# Fitting a nanobody to an anti-sigma factor antagonist

The nanobody covers a mostly helical surface on an anti-sigma factor antagonist from Pseudonocardiaceae, where hydrophobic side chains lie among serines, an arginine and short stretches of loop.

Target sequence: MDFRGCTPYEEHPMSTDVFHDEELVSVDVSREADVVVVRVTGELDMSTLEPVERAVWQELAADPRGLVVDMRDVTFCGSTGLRLLVQARQRATSTRAGFRVVTAMNPTVSRVLEISGLDTVFEQCESVSDAVRELTAAA

Starting nanobody (VHH): QVQLQESGGGLVQPGGSLRLSCAASGDVFSIAIMGWYRQSPGKQRELVATIFDDGTPYHVYSVKGRFTISRENAKNAWYLQMNSLKPEDTGVYYCHALNRRRRGSWGQGTQVTVSS

Backbone model:
């Protein structure tokens, strides 16, 4: 027996996992002119991805005119965060929704986009207002 | 850290195919993102495709549908299958590994030439 306790996972009242998510990341969703803005504050990595991912997928399922991911206050963005951005863009494109990332020269996000080569993939904006304007003007 | 070696380049006619390989050695478990880039004469190096450690791929628009990035974990190798090649695909192709501490490593490149 190489497993401690034999079962791979038992459902607990896992309130402690909620504490970790709430302490390290927060997500705010707003709408402007049928463009959805998902604002991420804090760390974006494997341990914090779920609430961000859930918000993004829920909003994309509603077929918005566009999706803006606001990363101005992101303090860490790992590879899982980059993957979410790629997947979100691909899904938005499949439904003809526009996609923008607001970085406002946040070096935490801008640097990881640059060294991964993804800076040329995403249309990056300085502000949510600019992103919404671009998405509502392009038609 | 991580050492990368590309292979599989060569001369091919338009419409042909090539398969590039990128072999990784050293601290390969730290690789979070592998990318293929190309540099055409007189131009800057540009991203072609990316694959994340969970296998999620991304291909830039100009190669989507023609190129496929993939990986073989057992060999610590990544591939770029290039079909329907065009003269504008000509260039030196590089693989790039980005680790979880966001440090990058480049291979030395392999030449791809598409000409009639």
């Amino acid at each position: 027996m190489d497993f401690r306790g034999c079962t791979p996972y038992e459902e607990h009242p896992m309130s402690t996992d909620v504490f970790h998510d709430e302490e390290l990341v927060s997500v705010d969703v707003s709408r402007e002119a049928d463009v959805v803005v998902v604002r991420v504050t804090g760390e974006l990595d494997m341990s914090t991805l779920e609430p961000v991912e859930r918000a993004v997928w829920q909003e994309l399922a509603a077929d918005p005119r566009g999706l803006v991911v606001d990363m101005r206050d992101v303090t860490f963005c790992g590879s899982t965060g980059l993957r979410l951005l790629v997947q979100a863009r691909q899904r938005a494109t499949s439904t003809r929704a526009g996609f923008r990332v607001v970085t406002a020269m946040n070096p935490t996000v801008s640097r990881v986009l640059e060294i991964s080569g993804l800076d040329t993939v995403f249309e990056q904006c300085e502000s949510v207002s600019d992103a919404v304007r671009e998405l509502t003007a392009a038609a | 850290q991580v050492q990368l070696q590309e292979s599989g380049g060569g001369l091919v006619q338009p419409g042909g195919s090539l398969r590039l390989s990128c072999a990784a050695s050293g601290d390969v478990f730290s690789i979070a993102i592998m990318g293929w880039y190309r540099q055409s004469p007189g131009k800057q190096r540009e991203l072609v495709a990316t694959i994340f450690d969970d296998g999620t791929p991304y291909h830039v628009y100009s190669v989507k549908g023609r190129f496929t990035i993939s990986r073989e974990n057992a060999k610590n190798a990544w591939y770029l299958q290039m079909n329907s090649l065009k003269p504008e695909d000509t260039g030196v192709y590089y693989c790039h590994a980005l680790n979880r501490r966001r440090r990058g490593s480049w291979g030395q490149g392999t030449q791809v030439t598409v000409s009639s």

All structures here, and all gains, losses and ties, are computed rather than measured. Numbering runs sequentially along each chain, without an antibody scheme, and residues belong to the binder unless marked as the target's. Each trial edits, and is compared with, the best design so far, called the reference.

## CDR2 against the helix bearing target R83

Trial 1 is F52→V, at a CDR2 phenylalanine that rests against target L82, R83 and V86. The variant ranks far lower and has no reliable modelled pose. Valine is still hydrophobic, but it is probably too short to cover the stretch of helix that the ring spans.

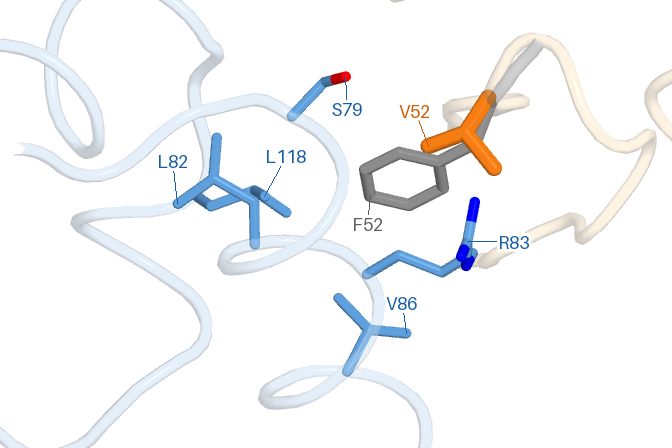
F52→V laid onto the reference pose, with the old side chain gray, the new one orange, and target S79, L82, R83, V86 and L118 blue. Here and below, any dashes link polar atoms that lie close in one sampled model; some don't hold up in repeat predictions, and the text doesn't count them.

Trial 2 is T50→D + Y58→M. T50 only grazes target S116 and L118, while Y58 lies against target V86 and V121. Predicted binding is much weaker, and the complex is too uncertain to read contacts from. A carboxylate beside target L118 could be costly to bury, although its effect cannot be separated from that of the methionine.

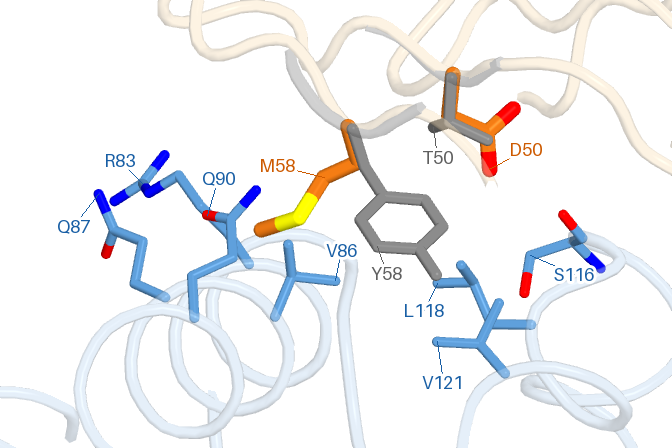
T50→D + Y58→M laid onto the reference pose, near target V86, S116, L118 and V121.

Trial 3, F52→K + D54→Y, replaces both the ring on target L82, R83 and V86 and an aspartate that packs against target R83 and forms a salt bridge with it. Predicted affinity falls sharply, and no dependable pose emerges. Removing a negative charge and adding a positive one plausibly suits the arginine poorly, but either edit could be responsible.

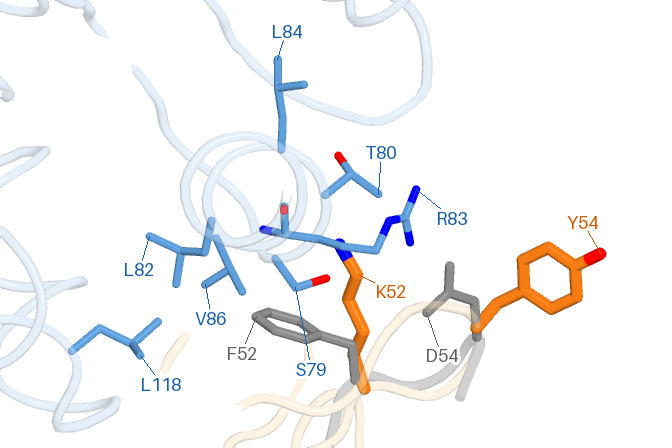
F52→K + D54→Y superimposed on the reference pose, with target L82, R83 and V86.

Trial 4 makes D53→Y in the neighboring aspartate, which only brushes target R83. The ranking is essentially unchanged, so the starting design remains the reference. Y53 makes no lasting contact with the target, which suggests that this position contributes little in this design and has room for a larger residue.

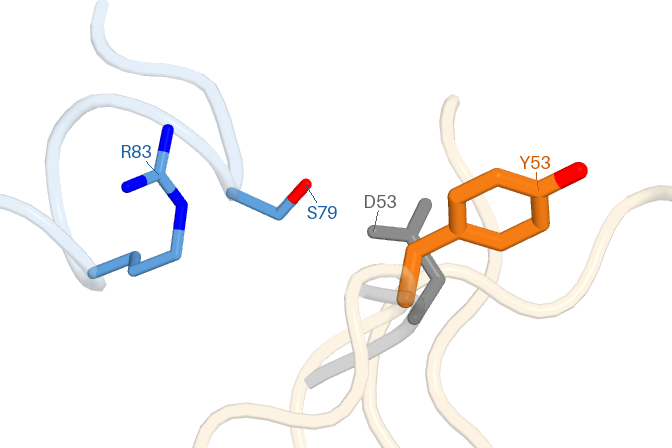
D53→Y with target S79 and R83.

In trial 5, Y58→W enlarges the aromatic side chain lying on target V86 and V121. The result is expected to be a weaker binder. W58 keeps both partners and also reaches target Q90, so the contacts alone do not explain the loss. The bulkier ring may fit less comfortably even while touching more.

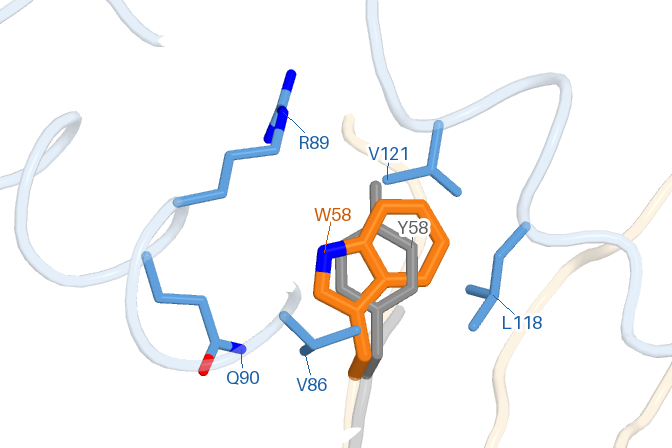
Y58→W among target V86, R89, Q90, L118 and V121.

Trial 6 is F52→Y + D54→K, again changing the ring on the helix and the salt-bridge partner of target R83. It ranks far lower, with no trustworthy placement on the target. Lysine could repel the arginine that aspartate attracts, but this pair cannot show how much each edit matters.

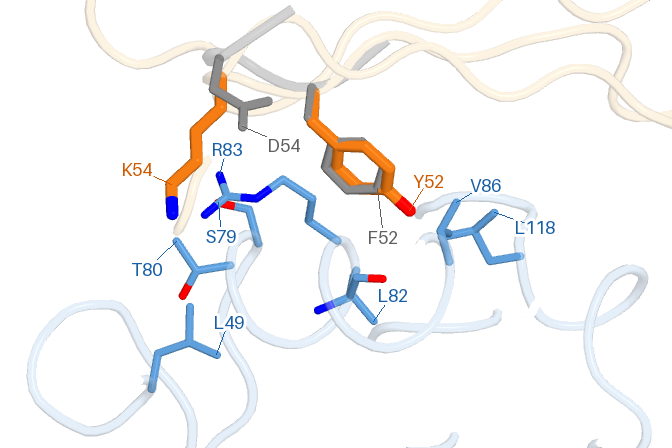
F52→Y + D54→K laid onto the reference pose, near target S79, L82, R83 and V86.

Trial 7 takes F52→Y alone, adding just a hydroxyl to the ring that meets target L82, R83 and V86. Predicted binding is far weaker, and the pose is again uncertain. The tyrosine therefore does severe damage without the lysine. A reasonable inference is that the site has no room, or no hydrogen-bond partner, for the hydroxyl.

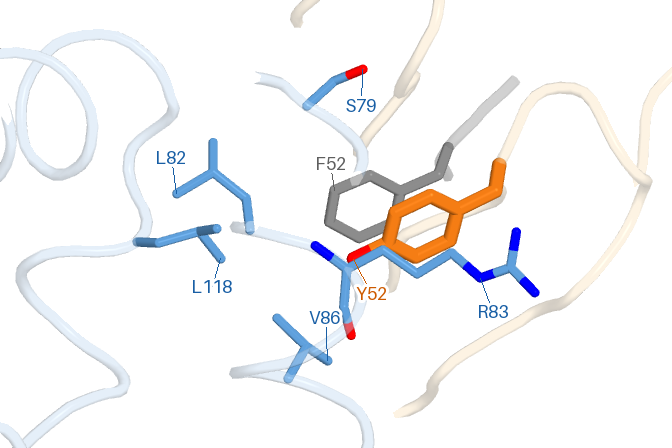
F52→Y with target S79, L82, R83, V86 and L118.

Trial 8, P57→T, changes a proline in glancing contact with target Q90. Predicted affinity rises, and T57 is carried forward in the new reference. The threonine only skims target V86 and Q90, so direct contact explains little. Replacing proline restores a backbone NH and loosens the local geometry, which may let this end of CDR2 settle better.

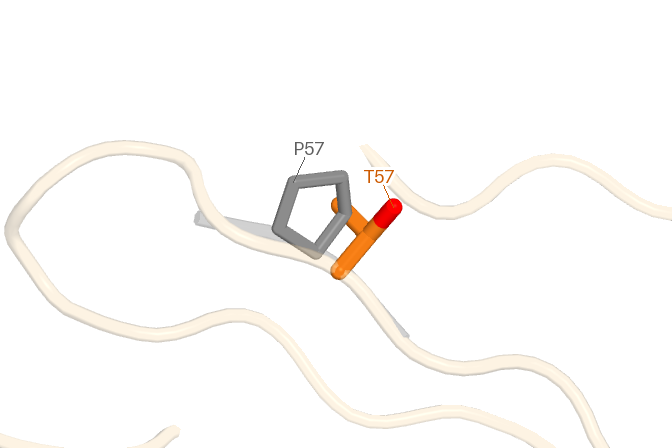
P57→T, with no target residue near enough to be drawn.

## CDR2 and CDR3 across the helical face

Trial 9 is F52→Q + L98→P. F52 covers target L82, R83 and V86, while L98 in CDR3 leans on target I115 and S116. The variant ranks far below the reference and cannot be placed with confidence. Glutamine brings a polar amide to a largely hydrophobic site and proline may distort CDR3, but their shares of the loss are unknown.

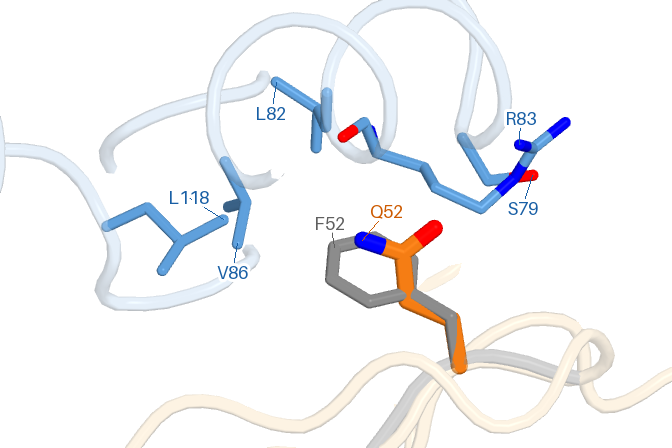
F52→Q laid onto the reference pose, beside target L82, R83 and V86.

Trial 10 changes only the leucine on target I115 and S116, with L98→N. Predicted affinity drops steeply, leaving no reliable pose. Asparagine branches much as leucine does, but its amide prefers water or hydrogen-bond partners. The likely problem is that the side chain of target I115 offers only hydrocarbon.

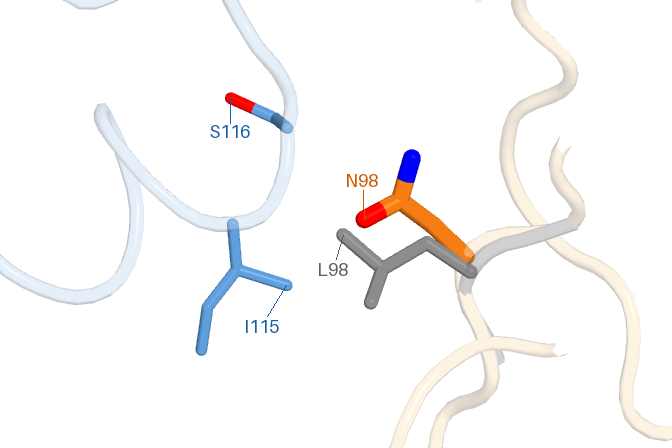
L98→N superimposed on the reference pose, with target I115 and S116.

Trial 11 is D54→W, a single edit to the aspartate paired with target R83. This is expected to be a much weaker binder, and its binding geometry is unresolved. Loss of the salt bridge is a plausible cause that also fits the paired edits containing Y54 and K54. All these replacements are larger than aspartate, however, so crowding may contribute.

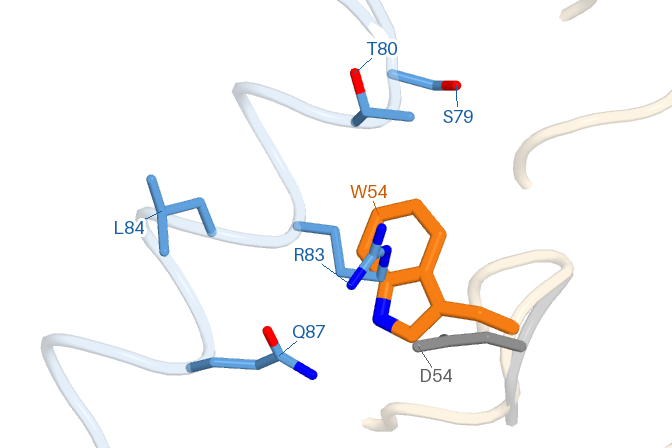
D54→W laid onto the reference pose, near target T80, R83, L84 and Q87.

Trial 12, F52→L, puts a sizeable aliphatic side chain in place of the ring on target L82, R83 and V86. It ranks far lower and yields no convincing pose. Taken with valine and tyrosine, this suggests that neither hydrophobicity nor aromaticity is enough, and that the site favors the flat, unsubstituted phenyl ring.

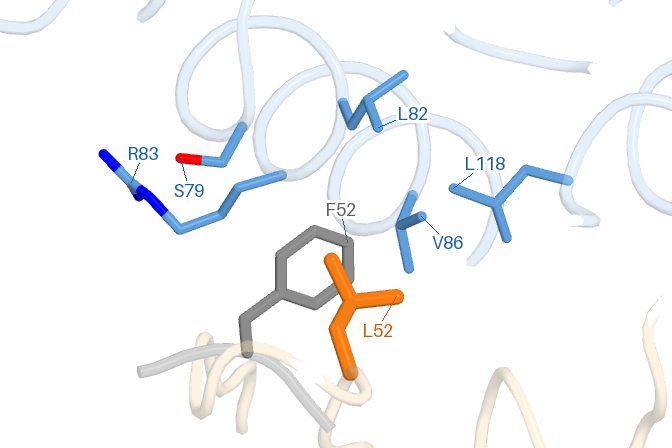
F52→L with target S79, L82, R83, V86 and L118.

## CDR1 and CDR3 around target S79

Trial 13 makes I33→N in CDR1, where the isoleucine sits against target S79. Predicted binding weakens greatly, and no contacts can be assigned with confidence. A serine might look like a natural partner for asparagine, but position 33 probably supplies nonpolar packing that an amide cannot replace.

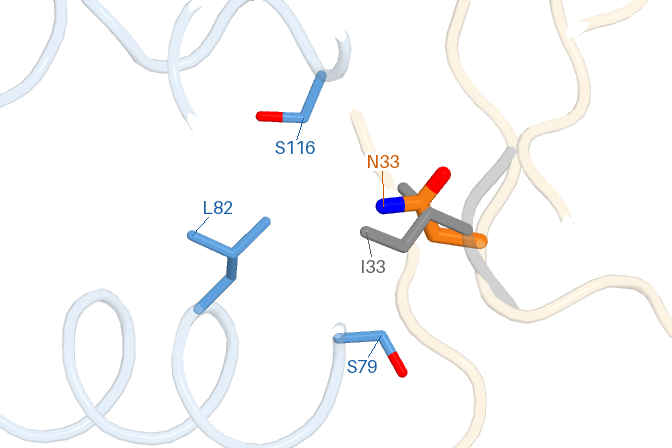
I33→N laid onto the reference pose, with target S79, L82 and S116.

Trial 14 is R100→Y, at a CDR3 arginine with no persistent target contact. The variant ranks higher and becomes the reference, carrying T57 and Y100. The tyrosine itself only brushes target S79, but H96 now packs against target I115, and R102 hydrogen-bonds to the backbone of target C77. The benefit may therefore be indirect, coming from a better-seated CDR3.

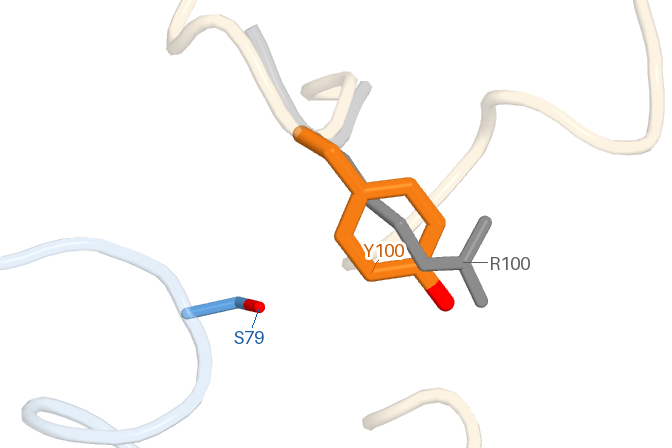
R100→Y beside target S79.

In trial 15, A32→H enlarges a CDR1 alanine that lightly touches target S79. Predicted affinity falls a long way. H32 forms a hydrogen bond to that serine and Y58 regains packing on target V86, which has lapsed in the reference, but R102 loses its bond to the backbone of target C77. Perhaps the larger residue shifts the neighboring loops at a cost that the new contacts cannot repay.

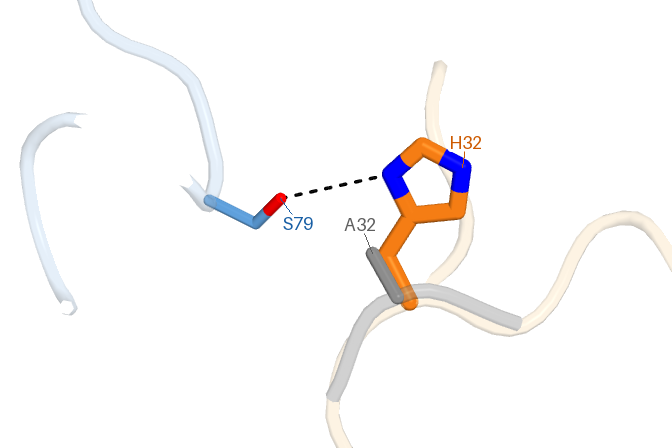
A32→H beside target S79.

## CDR1 and CDR2 along the helical face

Trial 16 repeats F52→L on the reference that now includes Y100, where the ring still meets target L82, R83 and V86. Once more the variant ranks far lower, without a dependable pose. The added CDR3 contacts apparently cannot compensate for losing the phenyl ring.

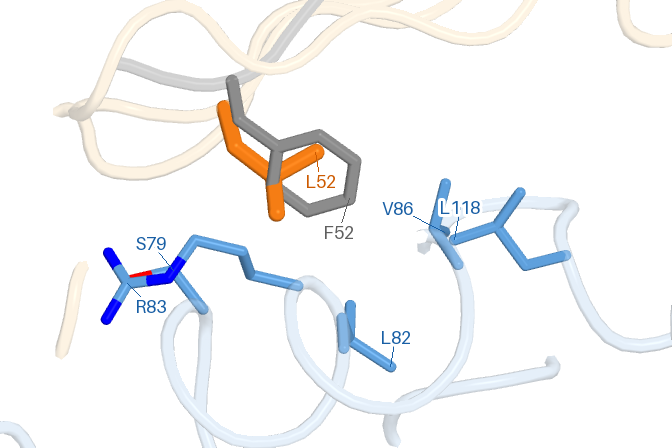
F52→L near target S79, L82, R83, V86 and L118.

Trial 17 is I33→V + Y58→L. In the reference, I33 rests on target S79 and Y58 on target V121. Predicted binding is stronger, and both edits are kept. V33 maintains the contact with target S79, while L58 fits against target V86, L118 and V121. Elsewhere, R102 gains a hydrogen bond to the backbone of target T108, and L98 no longer packs against target S116. Leucine may match this aliphatic patch better than an aromatic ring does, but neither edit is tested alone, so the credit belongs to the pair.

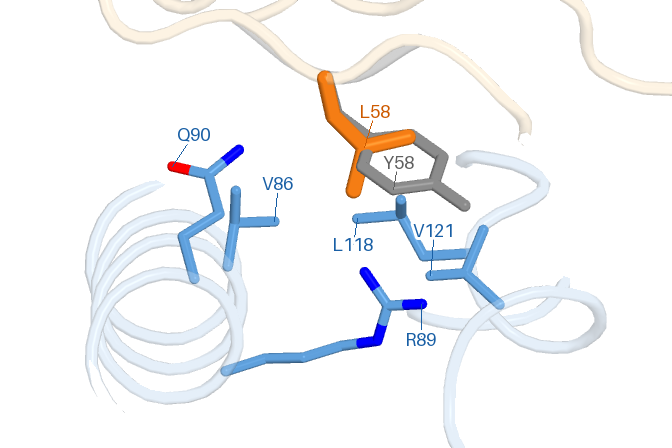
Y58→L among target V86, R89, Q90, L118 and V121.

## The assembled interface

The best design overall carries I33→V + P57→T + Y58→L + R100→Y. It ranks far higher than the starting nanobody, and its interface is predicted with confidence.

Final sequence: QVQLQESGGGLVQPGGSLRLSCAASGDVFSIAVMGWYRQSPGKQRELVATIFDDGTTLHVYSVKGRFTISRENAKNAWYLQMNSLKPEDTGVYYCHALNYRRRGSWGQGTQVTVSS

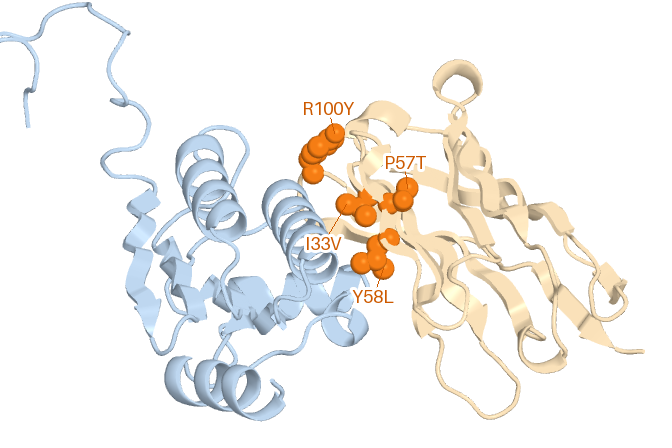
The whole final complex, with the target pale blue, the binder pale orange and the side chains that differ from the start shown as orange spheres.

## What this target wants from a binder

The predictions most consistently favor phenylalanine at position 52, lying across target L82, R83 and V86. Beside it they favor aspartate at 54, paired with target R83. D53 also forms a salt bridge with that arginine in the final model, though replacing it in the starting design makes little difference. T56 and the backbone of T57 add hydrogen bonds to target Q87 and Q90, respectively.

Around this center, the favored side chains are aliphatic: leucine at 98 against target I115, isoleucine or valine at 33 against target S79 and, at least together with V33, leucine at 58 against target V86, L118 and V121. Threonine at 57 and tyrosine at 100 are also preferred, possibly for their effect on loop shape.

Other contacts in the final model come from unedited positions, whose preferences remain untested. Framework Y37 hydrogen-bonds to the backbone of target S116 and G117, L47 rests on target G117, and H96 meets target I115. R102 lies against target F76, G78 and V112 while bonding to the backbone of target C77 and T108.

The predictions argue against even conservative replacements of F52, against asparagine at 33 or 98, and against trading D54 for a bulky residue. They also disfavor histidine at 32 and tryptophan at 58, both larger side chains that gain a contact and still rank lower.